Substitutions in a minibinder against an ImmA/IrrE family metallo-endopeptidase

Target sequence: MQIEILGTEYSIERKKISDDILLENKDGYCDSTTKSIVTCMLKPEYGSSVDVEPEEKRILRHEIIHGFLYESGLDANSNWGTDEELVDWIALQFPKMLKAFQKANCI

Starting binder: VKENTDPAVIDYLWRRIRDSERYRRRARGAEGNRLRLFVHIDGRYYYLYFERDPETGEFRPVAYRELQ

All structures and binding effects described here are predictions, not measurements.

Step 1. E21I and R25Q alter the binder's second helix, where E21 makes a backbone hydrogen bond with target E45, and R25 rests against target I17 and E24 and bonds to the E24 backbone. Predicted affinity decreases sharply, and the starting design remains the baseline. The variant cannot be placed reliably, and either substitution could be responsible.

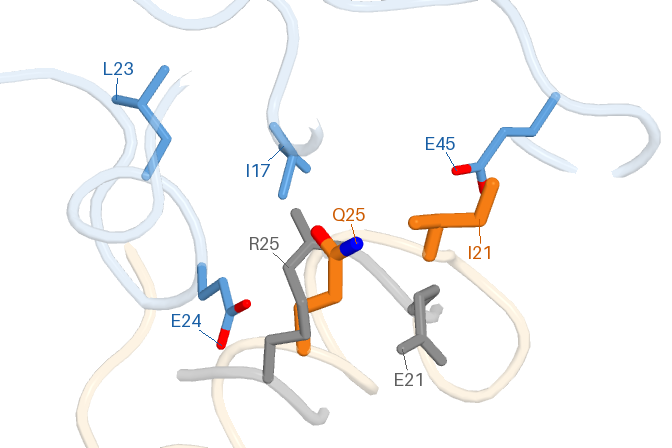
Binder substitutions E21I and R25Q near target I17, L23, E24 and E45, with old side chains gray, new ones orange and target residues blue. Dashes in these pictures mark polar contacts in a single prediction; the discussion ignores those that don't recur across predictions.

Step 2. R22H replaces a second-helix arginine that forms salt bridges with target D27 and E55, while Y45F alters a second-strand tyrosine lying against target R58 and L92. The modelled interaction gets much weaker. No dependable pose emerges. Shorter, mostly neutral histidine probably cannot bridge both acids, but losing the tyrosine hydroxyl may also matter.

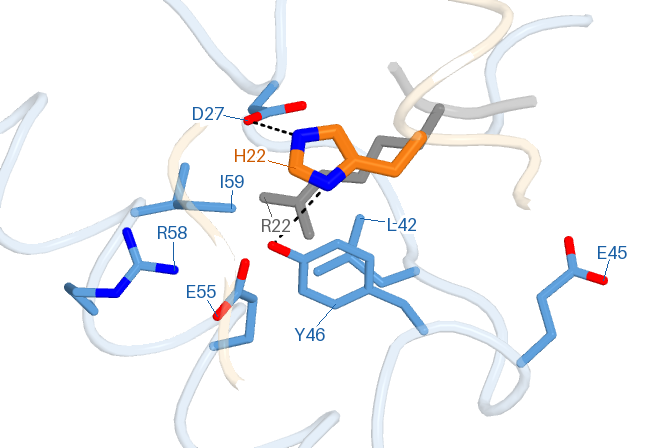
R22H near target D27, E55 and R58.

Step 3. R36L changes a first-strand residue that forms a salt bridge with target E85. Computed binding goes down. The binder's placement becomes uncertain, plausibly because leucine offers no charge to this acidic patch.

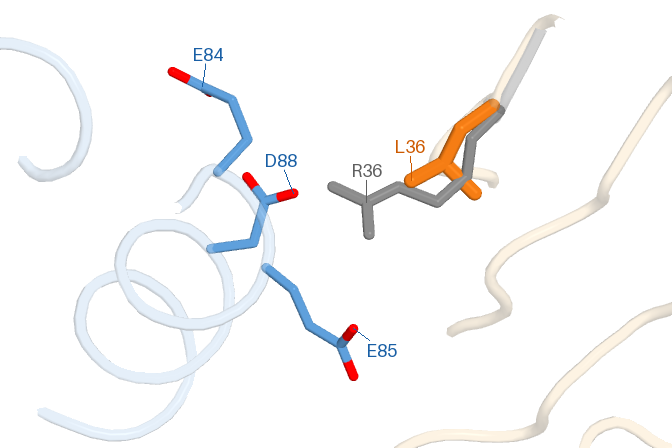
R36L near target E84, E85 and D88, with the variant laid onto the earlier pose.

Step 4. Y45L replaces the binder ring that contacts target R58 and L92. This is predicted to weaken binding. The new contacts are unresolved, but leucine likely lacks the reach and flat face needed to cover both residues.

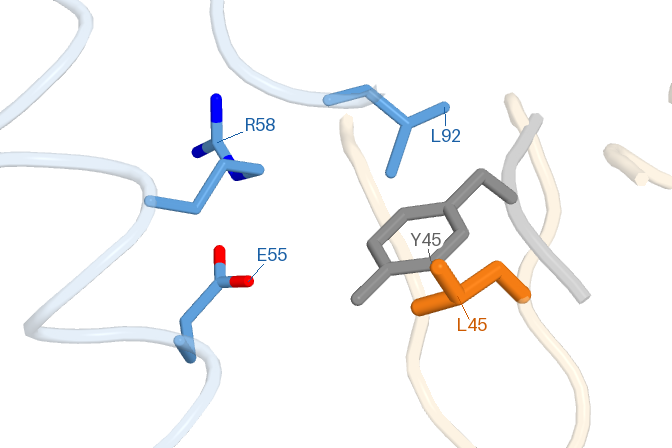
Y45L near target E55, R58 and L92.

Step 5. S20H changes a loop residue that grazes target E45, and R36W replaces the salt-bridge partner of target E85. Predicted affinity decreases, and no pose is trustworthy. Losing the charge at 36 would fit step 3, although the bulkier histidine may contribute.

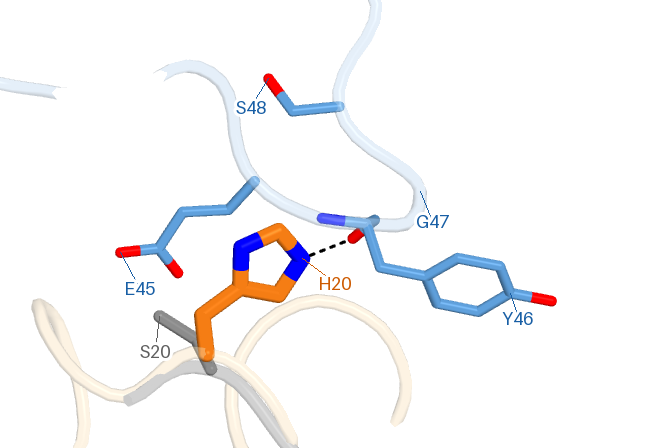
S20H near target E45, Y46, G47 and S48.

Step 6. H40L alters a first-strand residue resting on target V50. The modelled interaction gets stronger, and this variant becomes the baseline. Leucine keeps the V50 contact, while binder Y45 gains packing against target E55 and a hydrogen bond to target R58. Removing the histidine ring may let the tyrosine settle more closely.

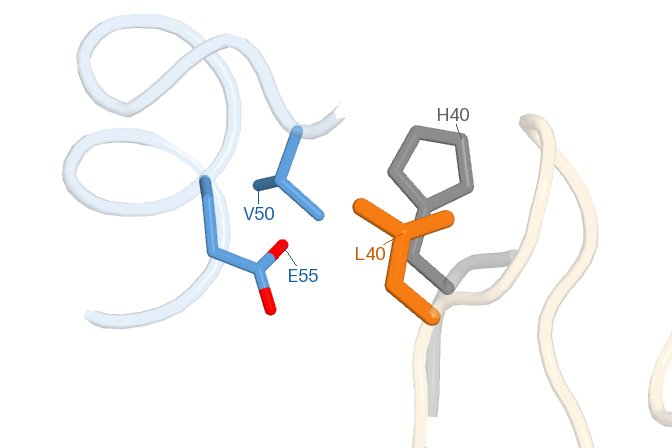
H40L beside target V50 and E55.

Step 7. F38K replaces a first-strand ring lying against target R58 and D88. Computed binding falls steeply. The pose is unreliable; lysine could pair with D88, but it presumably gives up broad packing and brings a like charge near R58.

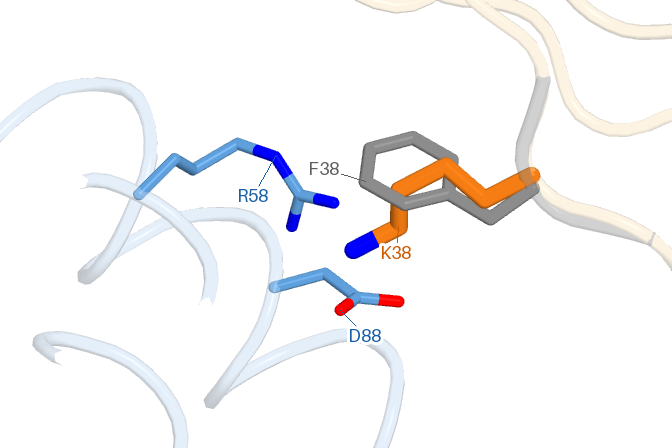
F38K near target R58 and D88, with the variant laid onto the earlier pose.

Step 8. E21R and R26E reverse two charges on the second helix. E21 bonds through its backbone to target E45, and R26 contacts target N25 and bonds to its backbone. The pair is predicted to weaken binding greatly. The model finds no clear placement. Glutamate at 26 may be repelled by nearby target D27, but its effect is not isolated.

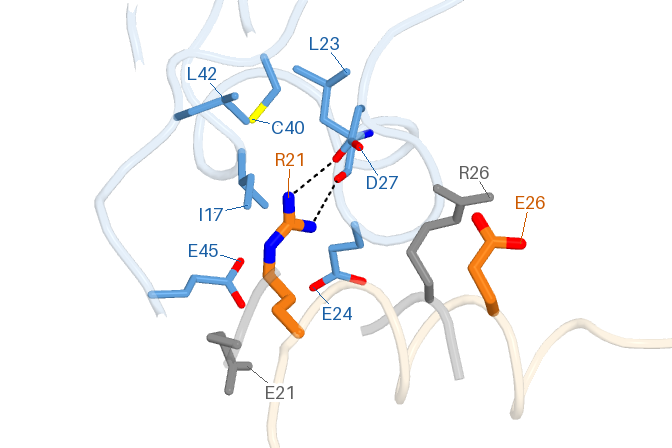
E21R and R26E near target E24, D27, L42 and E45.

Step 9. E21S shortens the residue whose backbone bonds to target E45. Predicted affinity decreases. Serine keeps that bond and adds another to E45, and binder R16 and R25 gain polar contacts. However, binder S20 and R22 lose their bonds to E45, and R22 stops packing on target E55. A shift at the start of the helix may outweigh the gains.

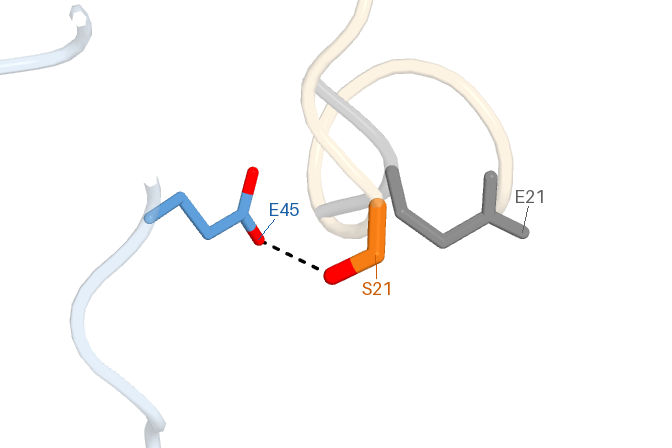
E21S beside target E45.

Step 10. L40N changes the residue on target V50, and V62T changes a third-strand residue with no persistent target contact. Computed binding goes up, and both enter the baseline. Asparagine retains V50 and adds packing and a hydrogen bond with target E55, while binder R16 bonds to target S49. An amide seems suited to this mixed nonpolar and acidic spot, though T62 may share the credit.

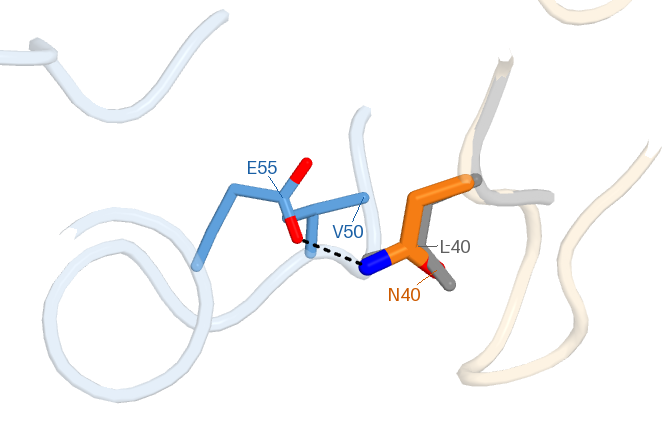
L40N beside target V50 and E55.

Step 11. R26L replaces an arginine that, in the current baseline, contacts target N25 and K26, bonds to the N25 backbone and pairs with target D27. Q68V alters the terminal residue, whose backbone bonds to target W89. Predicted affinity increases, and both are carried forward. L26 lies against K26 and D27, and V68 keeps the W89 bond. Binder R25 takes up a salt bridge with D27 and trades its bond to the target E24 backbone for bonds to those of L23 and K26, while binder R16 releases target S49. Better seating of R25 may explain the gain, but the substitutions are not tested separately.

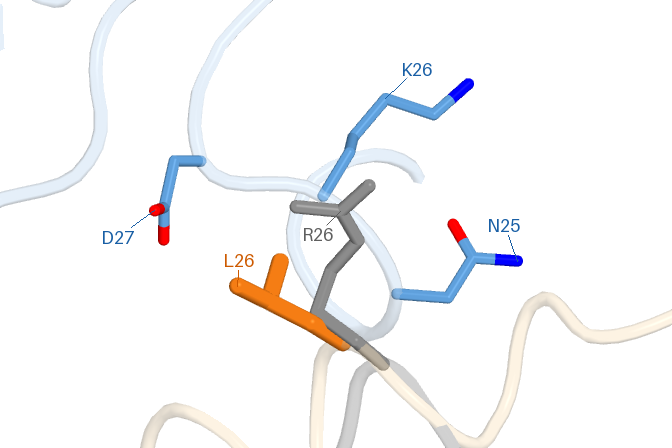
R26L beside target N25, K26 and D27.

Step 12. R25E reverses the charge of that arginine, which also rests on target I17 and E24, and V68W enlarges the residue bonded to target W89. The modelled interaction gets far weaker. No pose is well defined. Glutamate cannot donate the arginine's hydrogen bonds and would likely repel D27, although the tryptophan could also interfere.

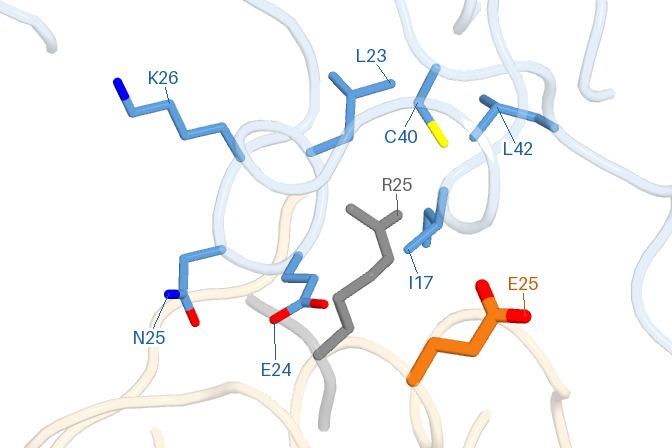
R25E near target I17, L23, E24 and K26.

Step 13. R36L is combined with D42N. R36 now only brushes target E84 and E85, and the loop residue D42 hydrogen-bonds to target S49. Computed binding drops sharply. L36 rests on E85, and N42 scarcely reaches S49. Despite some new contacts, binder N40 loses its packing on target E55, and Y45 and Y47 lose their bonds to target R58 and D88, respectively. The binder's sheet may have shifted, and step 3 suggests that R36L bears part of the cost.

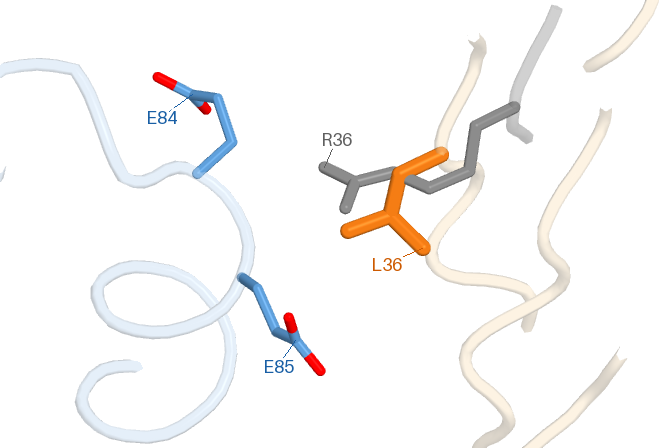
R36L beside target E84 and E85.

Step 14. R65K alters a third-strand residue that forms a salt bridge with target E85. Predicted affinity is essentially unchanged, and the baseline keeps arginine. Lysine preserves the bridge, suggesting that either positive side chain serves.

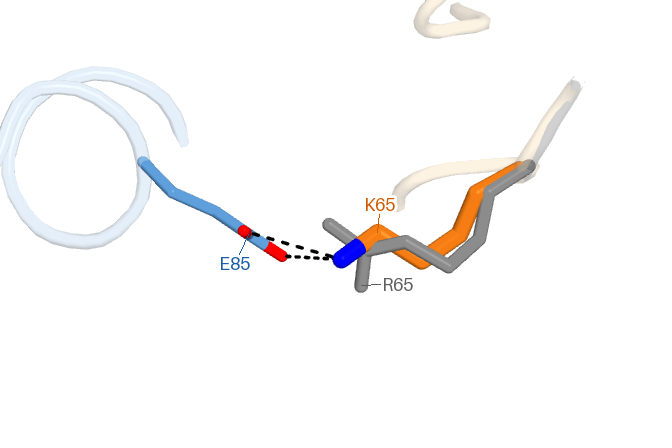
R65K beside target E85.

Step 15. R28K changes a second-helix residue in marginal contact with target E24 and N25, and F38N removes the ring against target R58 and D88. Together they are predicted to weaken binding substantially. K28 remains peripheral, and N38 bonds to D88 but no longer covers R58. Binder N40 loses target V50 and E55, while new contacts form around target E85 and W89. Loss of the ring is the likelier cause, in keeping with step 7.

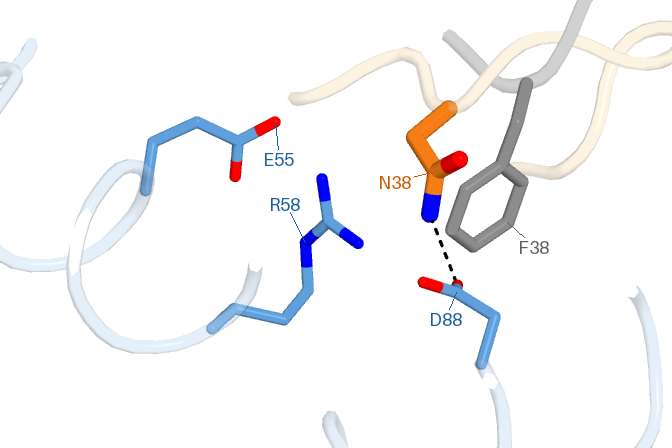
F38N near target E55, R58 and D88.

Step 16. R28E and R36H replace arginines that lightly touch target E24 and N25, and target E84 and E85, respectively. The modelled interaction gets much weaker. E28 has no lasting contact, and H36 only grazes E84. Binder Y47 and Y49 gain bonds around E84 and E85, but N40 loses its packing on target E55 and Y45 its bond to target R58. The arginines' slight contacts explain little; reduced attraction to an acidic surface may be involved.

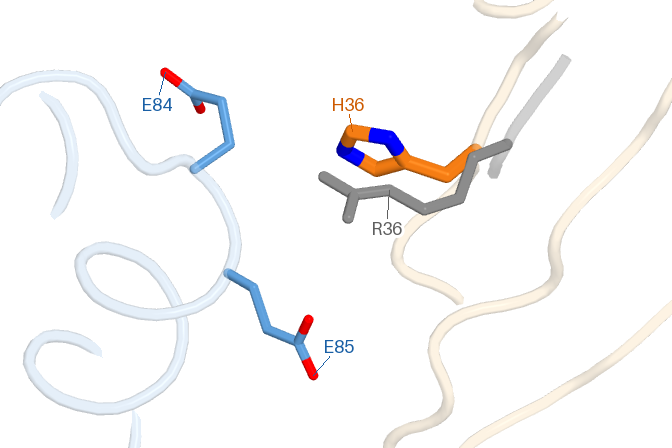
R36H near target E84 and E85.

Step 17. Y45L replaces the tyrosine that now bonds to target E55 and R58 and packs against both and L92, while R65L replaces a salt-bridge partner of target E85. Predicted affinity decreases greatly. L45 hardly reaches R58 and L92, and L65 has no stable contact. Binder R36 pairs with E85 instead, but S20 and E21 lose their bonds to target E45, and N40 its bond to E55. Step 4 implicates the missing tyrosine, and the lost charge may add to the cost.

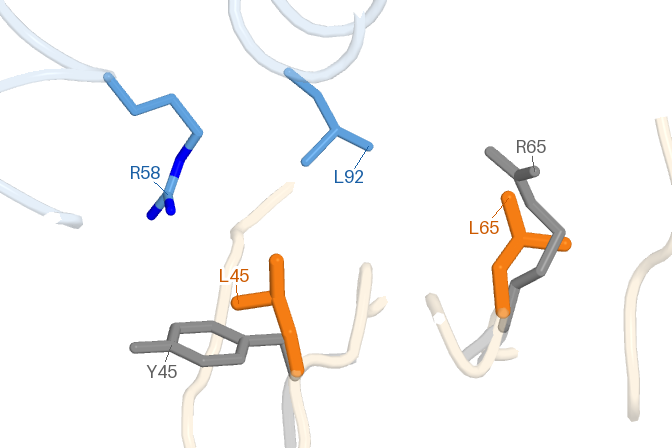
Y45L and R65L with target R58 and L92, the old binder laid onto the new pose.

The best design is the baseline from step 11, carrying R26L, H40N, V62T and Q68V. Its predicted binding is much stronger than the starting design's, and its interface is modelled with confidence.

Final binder: VKENTDPAVIDYLWRRIRDSERYRRLARGAEGNRLRLFVNIDGRYYYLYFERDPETGEFRPTAYRELV

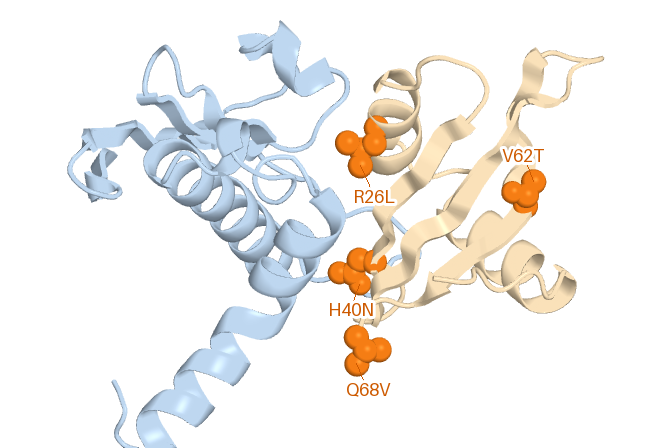
The final complex, with the target pale blue, the binder pale orange and side chains that differ from the start as orange spheres.

Against this target, the predictions favor an aromatic center surrounded by positive charge. Binder F38, Y45 and Y47 cover target E55, R58, E85, D88 and L92, with the tyrosines also hydrogen-bonding. Arginines at binder positions 22 and 25 engage target D27, E55 and the backbone of L23 and K26. Near target E85, position 36 does best as arginine, and 65 accepts arginine or lysine. Position 40 favors a compact side chain on target V50, with asparagine also bonding to E55. Leucine at 26 and valine at 68 fit the edges, though they are supported only as a pair. The predictions also favor keeping binder S20 and E21 beside target E45, and D42 beside target S49. They argue against removing the rings at 38 and 45 or the charge at 36 and, less certainly, against introducing acids at 25, 26 or 28.